A proline juts from the cluster-binding loop of the target, a Rieske 2Fe-2S domain-containing protein from Armatimonadota. Beside it lies a leucine-bearing stretch of strand, with charged residues around the edge of the site. All structures and binding outcomes described here came from computation, and none was measured.

Target sequence: MPFSQTEIALKSVNLGSIQQIPPGEGREFAVDGELIAIFHSRNGKTYATQALCPHRQAPLADGLLGGATLQCPYHAWKFDLETGRKLGDDACELDTYAVNLTAAGEIILTL

Starting minibinder, 75 residues: NLEDINFTEEQAEKVVERLPKRFSKEYAESVAKFYKENEVSTEDFVRFVVKMAKYEGYSDEEIKRIILEIARELQ

Here is the predicted structure of the unmutated complex.
């Protein structure tokens, strides 16, 4: 079938078990020369963003996590982890990435 | 146990302001507001404060002792 539903596959990387990231915390990963922050929210979801805050390069994985909202550790900027948008204004937006857990609890990051 | 305490916004502000001495009162107010408004667990709040204070060179024991003193004083 010349027009079959061939999907263009994005690159997926298995980062290992979500258990390496305790609930409520984030962890930084080096993936293909990029730094990615993975967040294990107590809301049952996992999020992936760029590792460094665009304002002052704060490590976002060290931020305070409340559901899908992250507060930057160095300055009180807040981000919606689902969209990457800064709360309160439109000054900046984080890069976000698709991330899912397998049934066995392994982190699958799609770049 | 500190992690069982449900800090008021004012108490959380004092914890942040007192331990990580490099942070402004405005920063402490913002963290305390985030803690209450997003219903951040006290466990996660304490872990965050500990992590920030470790950047300043405090030992885990010093940090826990100071937080316990604050909690005792405010009860």
């Amino acid at each position: 079938m010349p027009f079959s539903q061939t999907e263009i596959a994005l690159k997926s990387v298995n980062l290992g078990s979500i258990q390496q990231i305790p609930p409520g915390e984030g962890r930084e990963f080096a993936v293909d020369g990029e730094l990615i922050a993975i967040f294990h929210s107590r809301n049952g979801k996992t999020y992936a963003t760029q590792a460094l805050c665009p304002h002052r390069q704060a490590p976002l994985a060290d931020g305070l996590l409340g559901g899908a909202t992250l507060q930057c550790p160095y300055h009180a900027w807040k981000f919606d982890l689902e969209t990457g948008r800064k709360l309160g204004d439109d000054a900046c937006e984080l890069d976000t990435y698709a991330v899912n857990l397998t049934a066995a609890g392994e982190i699958i990051l799609t770049l | 146990n500190l992690e069982d305490i449900n800090f008021t916004e004012e108490q959380a502000e004092k914890v942040v302001e007192r331990l990580p001495k490099r942070f402004s009162k405005e920063y402490a107010e913002s963290v305390a507001k985030f803690y209450k408004e997003n219903e951040v667990s006290t466990e996660d709040f304490v872990r965050f404060v500990v992590k920030m204070a470790k950047y300043e060179g405090y030992s885990d024991e010093e940090i826990k002792r100071i937080i316990l003193e604050i909690a005792r004083e405010l009860q």

The binder met the target mainly through two helices. From helix 2, Tyr27 lay against the target's Pro73 loop, and Phe34 covered the strands around target Leu64 and Gln71. From helix 3, Phe48 spanned target Leu64 and Pro73, while charged side chains paired with target Glu25, Arg42 and Asp62.

The first step, Y27F, left the ranking about where it was. The binder's Tyr27 had rested against target Pro73, Tyr74 and His75 and hydrogen-bonded to the Pro73 backbone. Phenylalanine kept the packing without the bond, suggesting that the ring mattered more than the hydroxyl. The starting design remained the current lead.

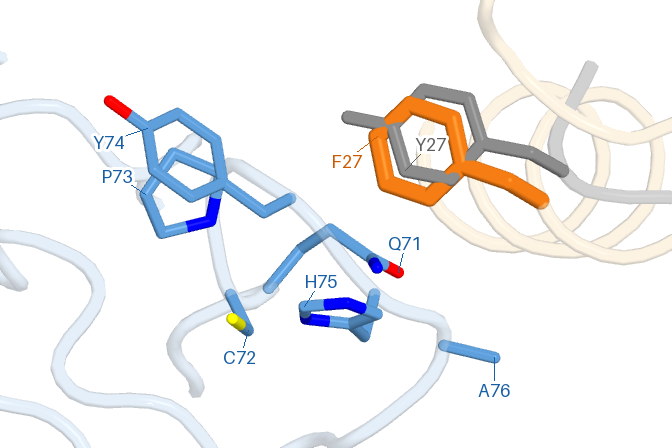
Y27F beside target Pro73, Tyr74 and His75, with the old side chain gray, the new one orange and target residues blue. These views use one predicted model apiece and draw its polar contacts as dashes; the text goes by what most predictions agree on, which may be fewer bonds.

With S30Q/F34V/D44Q, predicted binding was far weaker. Binder Ser30 had hydrogen-bonded to target Lys78, Phe34 had covered a broad patch of strand, and Asp44 had formed a salt bridge with target Arg42. The variant could not be placed reliably. Shrinking the large ring to valine was a plausible cause, but the three substitutions were not separated.

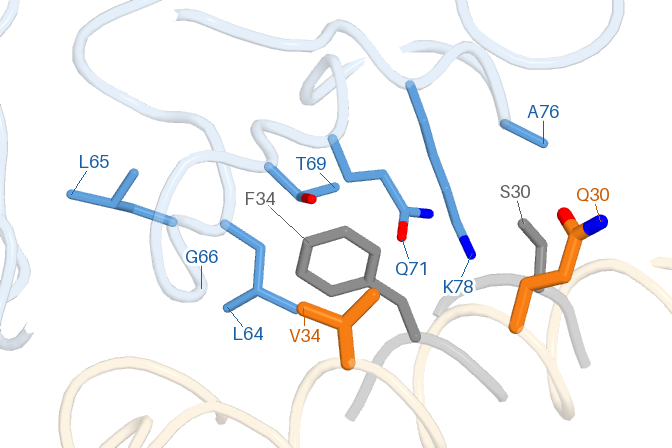
F34V and S30Q near target Leu64, Gln71, Ala76 and Lys78.

T8S/F23K/Y55K ranked higher and became the current lead. On binder helix 3, a tyrosine hydrogen bond to target Asp62 gave way to a lysine salt bridge. Position 23 only grazed target Pro73 and Tyr74 before and after, and position 8 had no lasting contact. Binder Ser30 also traded its hydrogen bond to target Lys78 for a backbone hydrogen bond with Gln71. A positive charge suits an aspartate, though no single substitution could be credited.

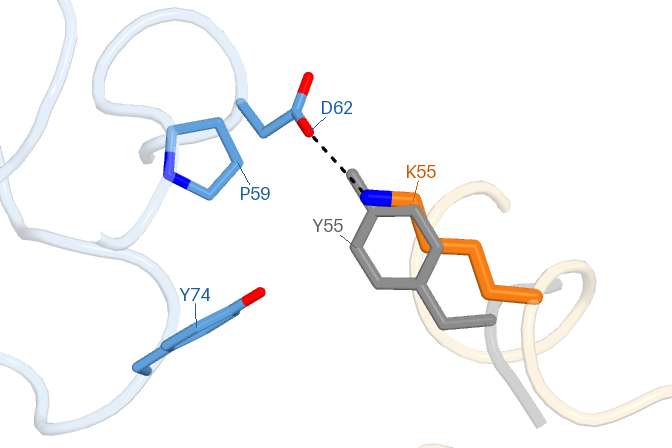
Y55K with target Pro59, Asp62 and Tyr74.

The next step, Y27E/S30D/V31L, was expected to give a weaker binder. Glutamate at 27 lost the tyrosine's hold on the target's Pro73 loop. Aspartate at 30 touched target Ala76 but no longer hydrogen-bonded to Gln71, against which the new leucine settled. That added packing apparently could not make up for the missing ring and hydrogen bonds.

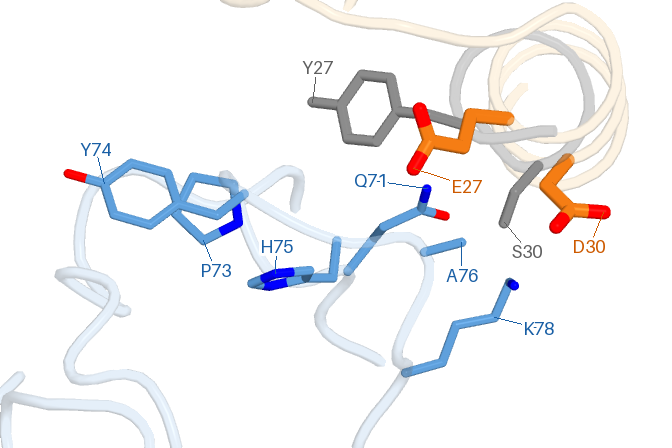
Y27E and S30D facing target Gln71, Pro73, Tyr74 and Ala76.

R47T made no appreciable difference to predicted binding and was not kept. The binder's Arg47 had formed a salt bridge with target Glu25 while sitting close to the like charge of target Arg42. Threonine hardly reached Glu25. Losing an attraction and a repulsion together may have evened out.

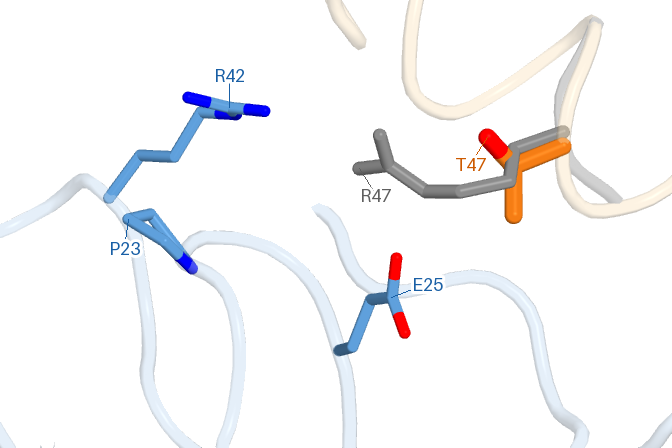
R47T near target Pro23, Glu25 and Arg42.

Y27E/S30D/F45N ranked far lower than the current lead. No dependable bound arrangement emerged, so the new contacts were unknown. The first two substitutions again replaced the residues that held the target's Pro73 loop and Gln71. Binder Phe45 had only brushed target Leu64, so a polar asparagine there may have done its harm by disturbing the binder's own packing.

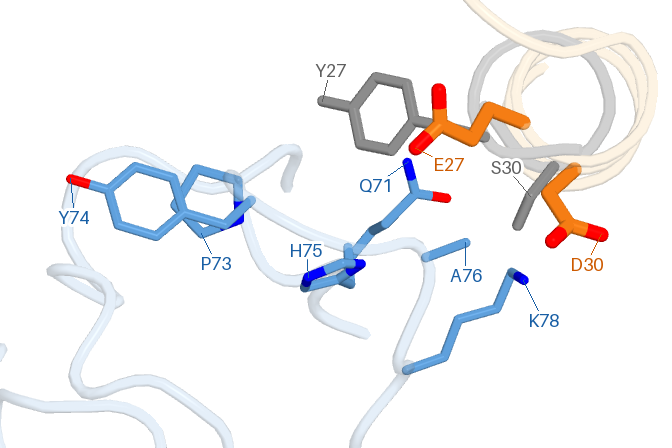
Y27E and S30D with target Gln71, Pro73, His75 and Lys78.

On its own, S30F made predicted binding far weaker. The small serine had hydrogen-bonded with target Gln71, whereas phenylalanine leaned on target Ala76. Farther off, binder Lys55 lost its salt bridge to target Asp62. A bulky ring probably fitted poorly where helix 2 ran close to the target, and it had no polar group to offer the glutamine.

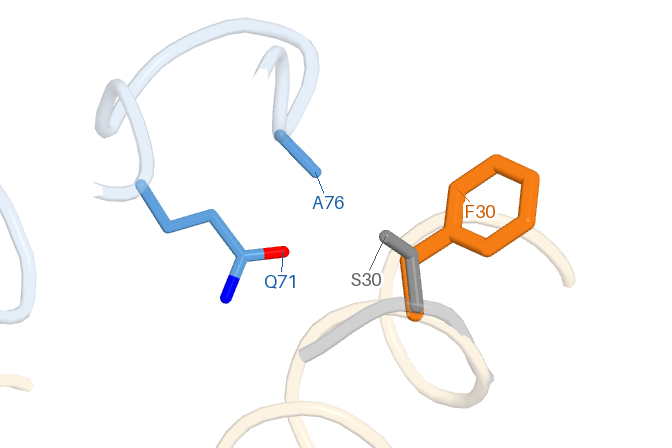
S30F next to target Gln71 and Ala76.

V31I/V40Q/K51P was expected to be a much weaker binder. In the current lead, Val31 had lightly touched the target, Val40 had rested on target Leu64, and Lys51 had paired with target Asp62. The variant's position was too uncertain to read contacts from. Proline removed a charge and may have distorted helix 3, while glutamine put a polar group in a nonpolar contact; either could have contributed.

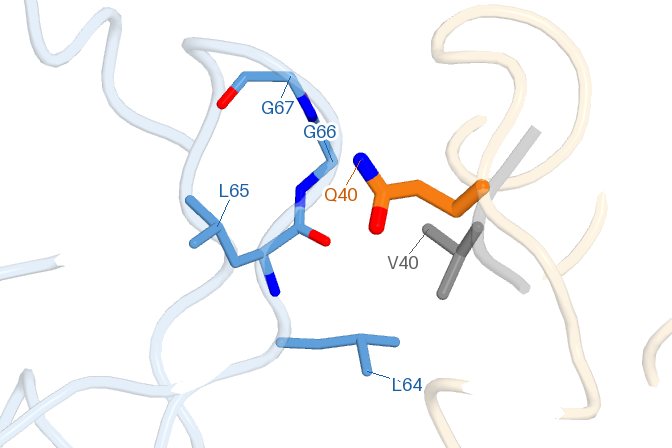
V40Q near target Leu64, Leu65 and Gly66, with the variant superimposed on the earlier design's pose.

The ranking also fell sharply with K23L/V40M/K55E. Methionine at 40 still met target Leu64, but neither leucine at 23 nor glutamate at 55 kept a steady contact. The charge reversal replaced a salt bridge to target Asp62 with likely repulsion. Elsewhere, binder Val31 gained packing on target Leu64, while binder Tyr27, Ser30 and Phe48 each lost some contact, suggesting a shift across the interface.

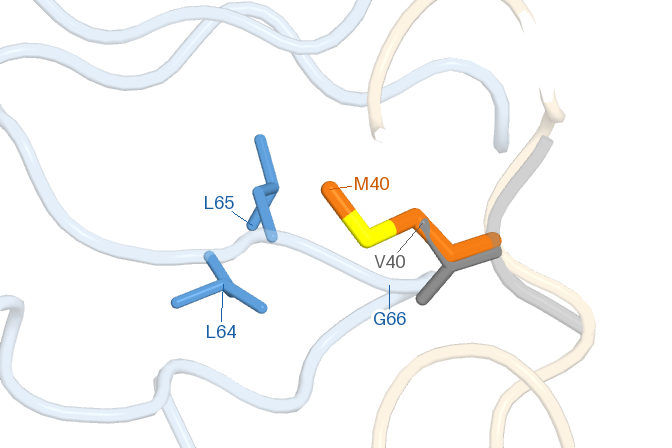
V40M alongside target Leu64, Leu65 and Gly66.

Predicted binding was stronger after N38S/V49I/V50K, which became the current lead. Binder Asn38 had skimmed target Gly66 and Thr69, and serine skimmed only Gly66. Positions 49 and 50 had no regular contact with the target in either design, and binder Lys55 lost its salt bridge to target Asp62. The contacts did not explain the gain.

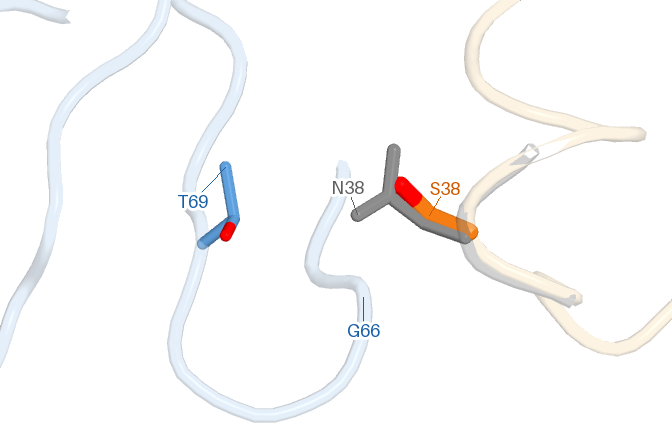
N38S beside target Gly66 and Thr69.

D4N/T42V/K50I ranked lower and was dropped. None of these binder positions engaged the target steadily, before or after. Binder Met52 gained packing on target Pro73 and Lys55 recovered its bridge to target Asp62, so the interface offered no clear reason for the decline. All three substitutions removed a charge or a hydroxyl, which might have affected the binder itself.

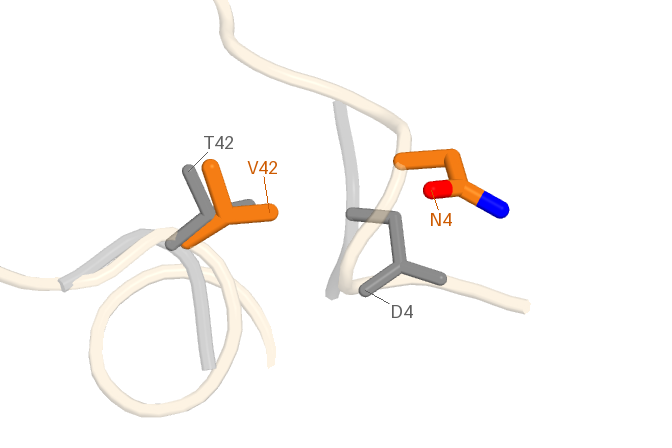
D4N and T42V, with no target residue near enough to draw.

The single substitution D44I gave weaker predicted binding. Isoleucine lay against target Gly24 and Arg42 but could not replace the aspartate's salt bridge to that arginine. The bridge from binder Lys55 to target Asp62 reappeared without rescuing the design. Position 44 seemed to need a polar partner for the target's arginine.

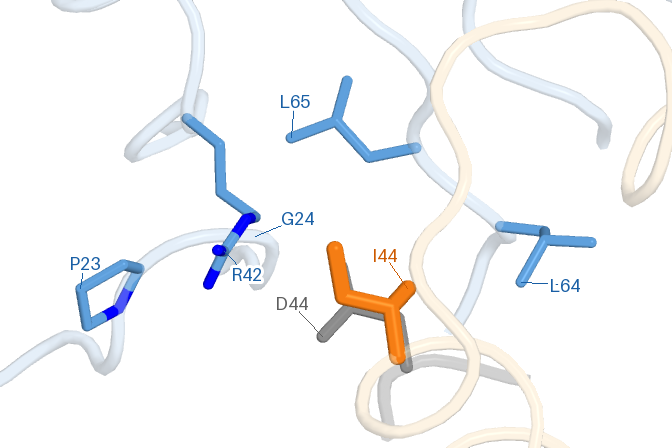
D44I among target Pro23, Gly24, Arg42 and Leu64.

P20L ranked higher and was carried forward as the current lead. Neither proline nor leucine at this binder loop position made a persistent contact with the target. Binder Met52 gained packing on target Pro73, while binder Val40 and Phe48 lost theirs on target Leu64 and Gly63, respectively. Replacing the rigid proline may have let the helices settle differently, although the contacts alone did not establish a cause.

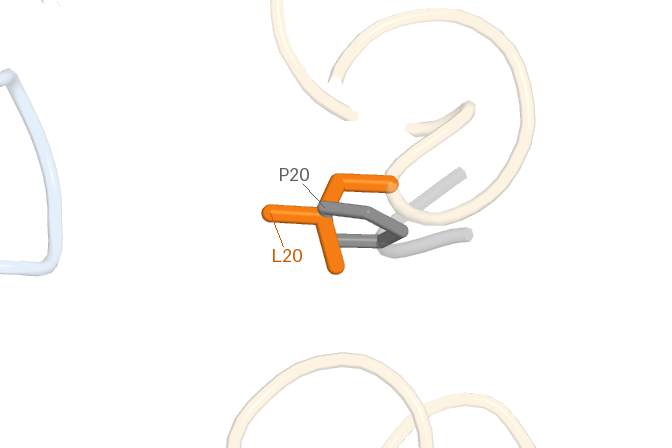
P20L, with no target residue close enough to appear.

E43M/R47Q/F48D was expected to bind far more weakly. The step removed the charges behind two salt bridges, from binder Glu43 to target Arg42 and from binder Arg47 to target Glu25, along with the ring that spanned target Leu64 and Pro73. Modelling found no convincing placement for the variant. Burying aspartate against that nonpolar patch would probably be costly, but its share of the loss was not isolated.

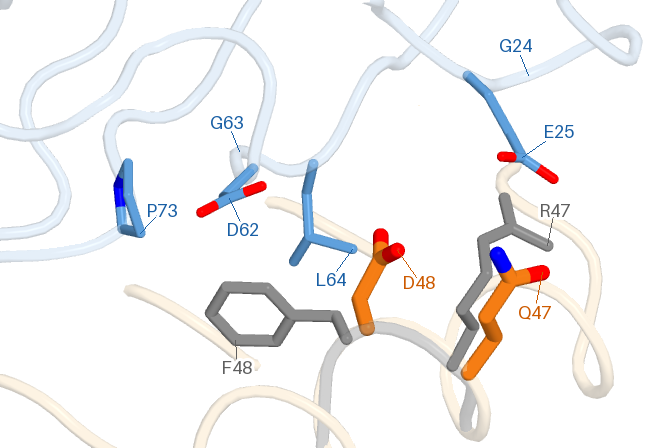
F48D and R47Q near target Glu25, Leu64 and Pro73, with the variant overlaid on the earlier design's pose.

With Y27H, the design ranked lower. Histidine hydrogen-bonded to the backbone of target Tyr74 and still touched Tyr74 and Ala76, but it gave up the tyrosine's contacts with target Pro73 and His75. Since phenylalanine had been tolerated earlier, the likely shortcoming was that a smaller, more polar ring covered the loop less well.

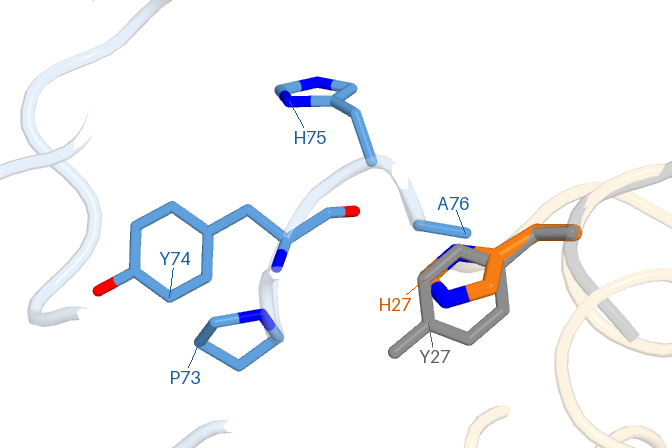
Y27H against target Pro73, Tyr74, His75 and Ala76.

V31I/E43D/D44N left predicted binding essentially unchanged, and the current lead stood. Isoleucine at 31 reached target Leu64 and Gln71 more fully, and aspartate at 43 preserved the salt bridge to target Arg42. Asparagine at 44 exchanged its predecessor's salt bridge for hydrogen bonds to target Glu25, Arg42 and the Pro23 backbone. Those bonds may have compensated in a way that isoleucine at 44 could not.

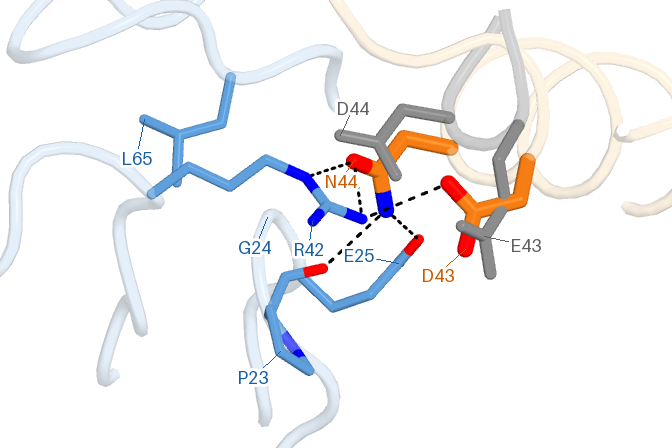
D44N and E43D near target Pro23, Glu25 and Arg42.

The best design overall carried T8S/P20L/F23K/N38S/V49I/V50K/Y55K and ranked far higher than the start. Its interface was predicted with confidence and included a hydrogen bond from binder Lys23 to the backbone of target Tyr74.

Final sequence: NLEDINFSEEQAEKVVERLLKRKSKEYAESVAKFYKESEVSTEDFVRFIKKMAKKEGYSDEEIKRIILEIARELQ

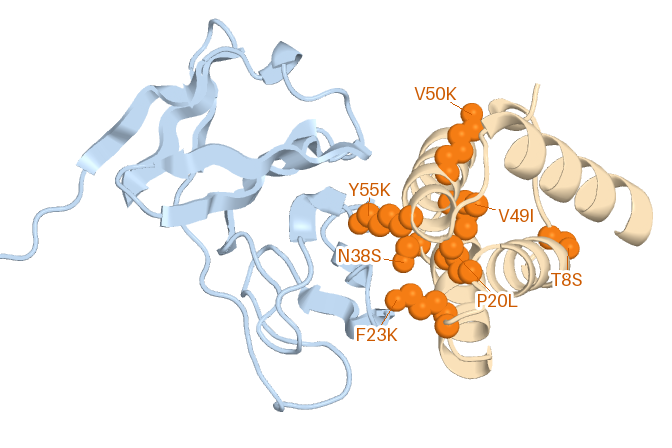
The whole final complex, with the target pale blue, the binder pale orange and side chains that differ from the start as orange spheres.

Taken together, the predictions favored an aromatic center with polar edges. Binder position 27 did best with tyrosine or phenylalanine against the target's Pro73 loop. Binder Phe34 and Phe48 covered the surface around target Leu64, although each was replaced only alongside other substitutions. Position 30 was best served by a small serine that could hydrogen-bond with target Gln71.

At the edges, the favored designs offered target Arg42 an acid at binder position 43 and an acid or asparagine at 44, and they offered target Asp62 a lysine at 51. The salt bridges from binder Arg47 and Lys55 appeared dispensable, and some gains came from positions with little or no target contact. The predictions argued against bulk at 30, histidine at 27 and a nonpolar residue at 44. Less certainly, because the substitutions came in combination, they disfavored acids at 27, 30, 48 and 55, a small side chain at 34 and proline within helix 3.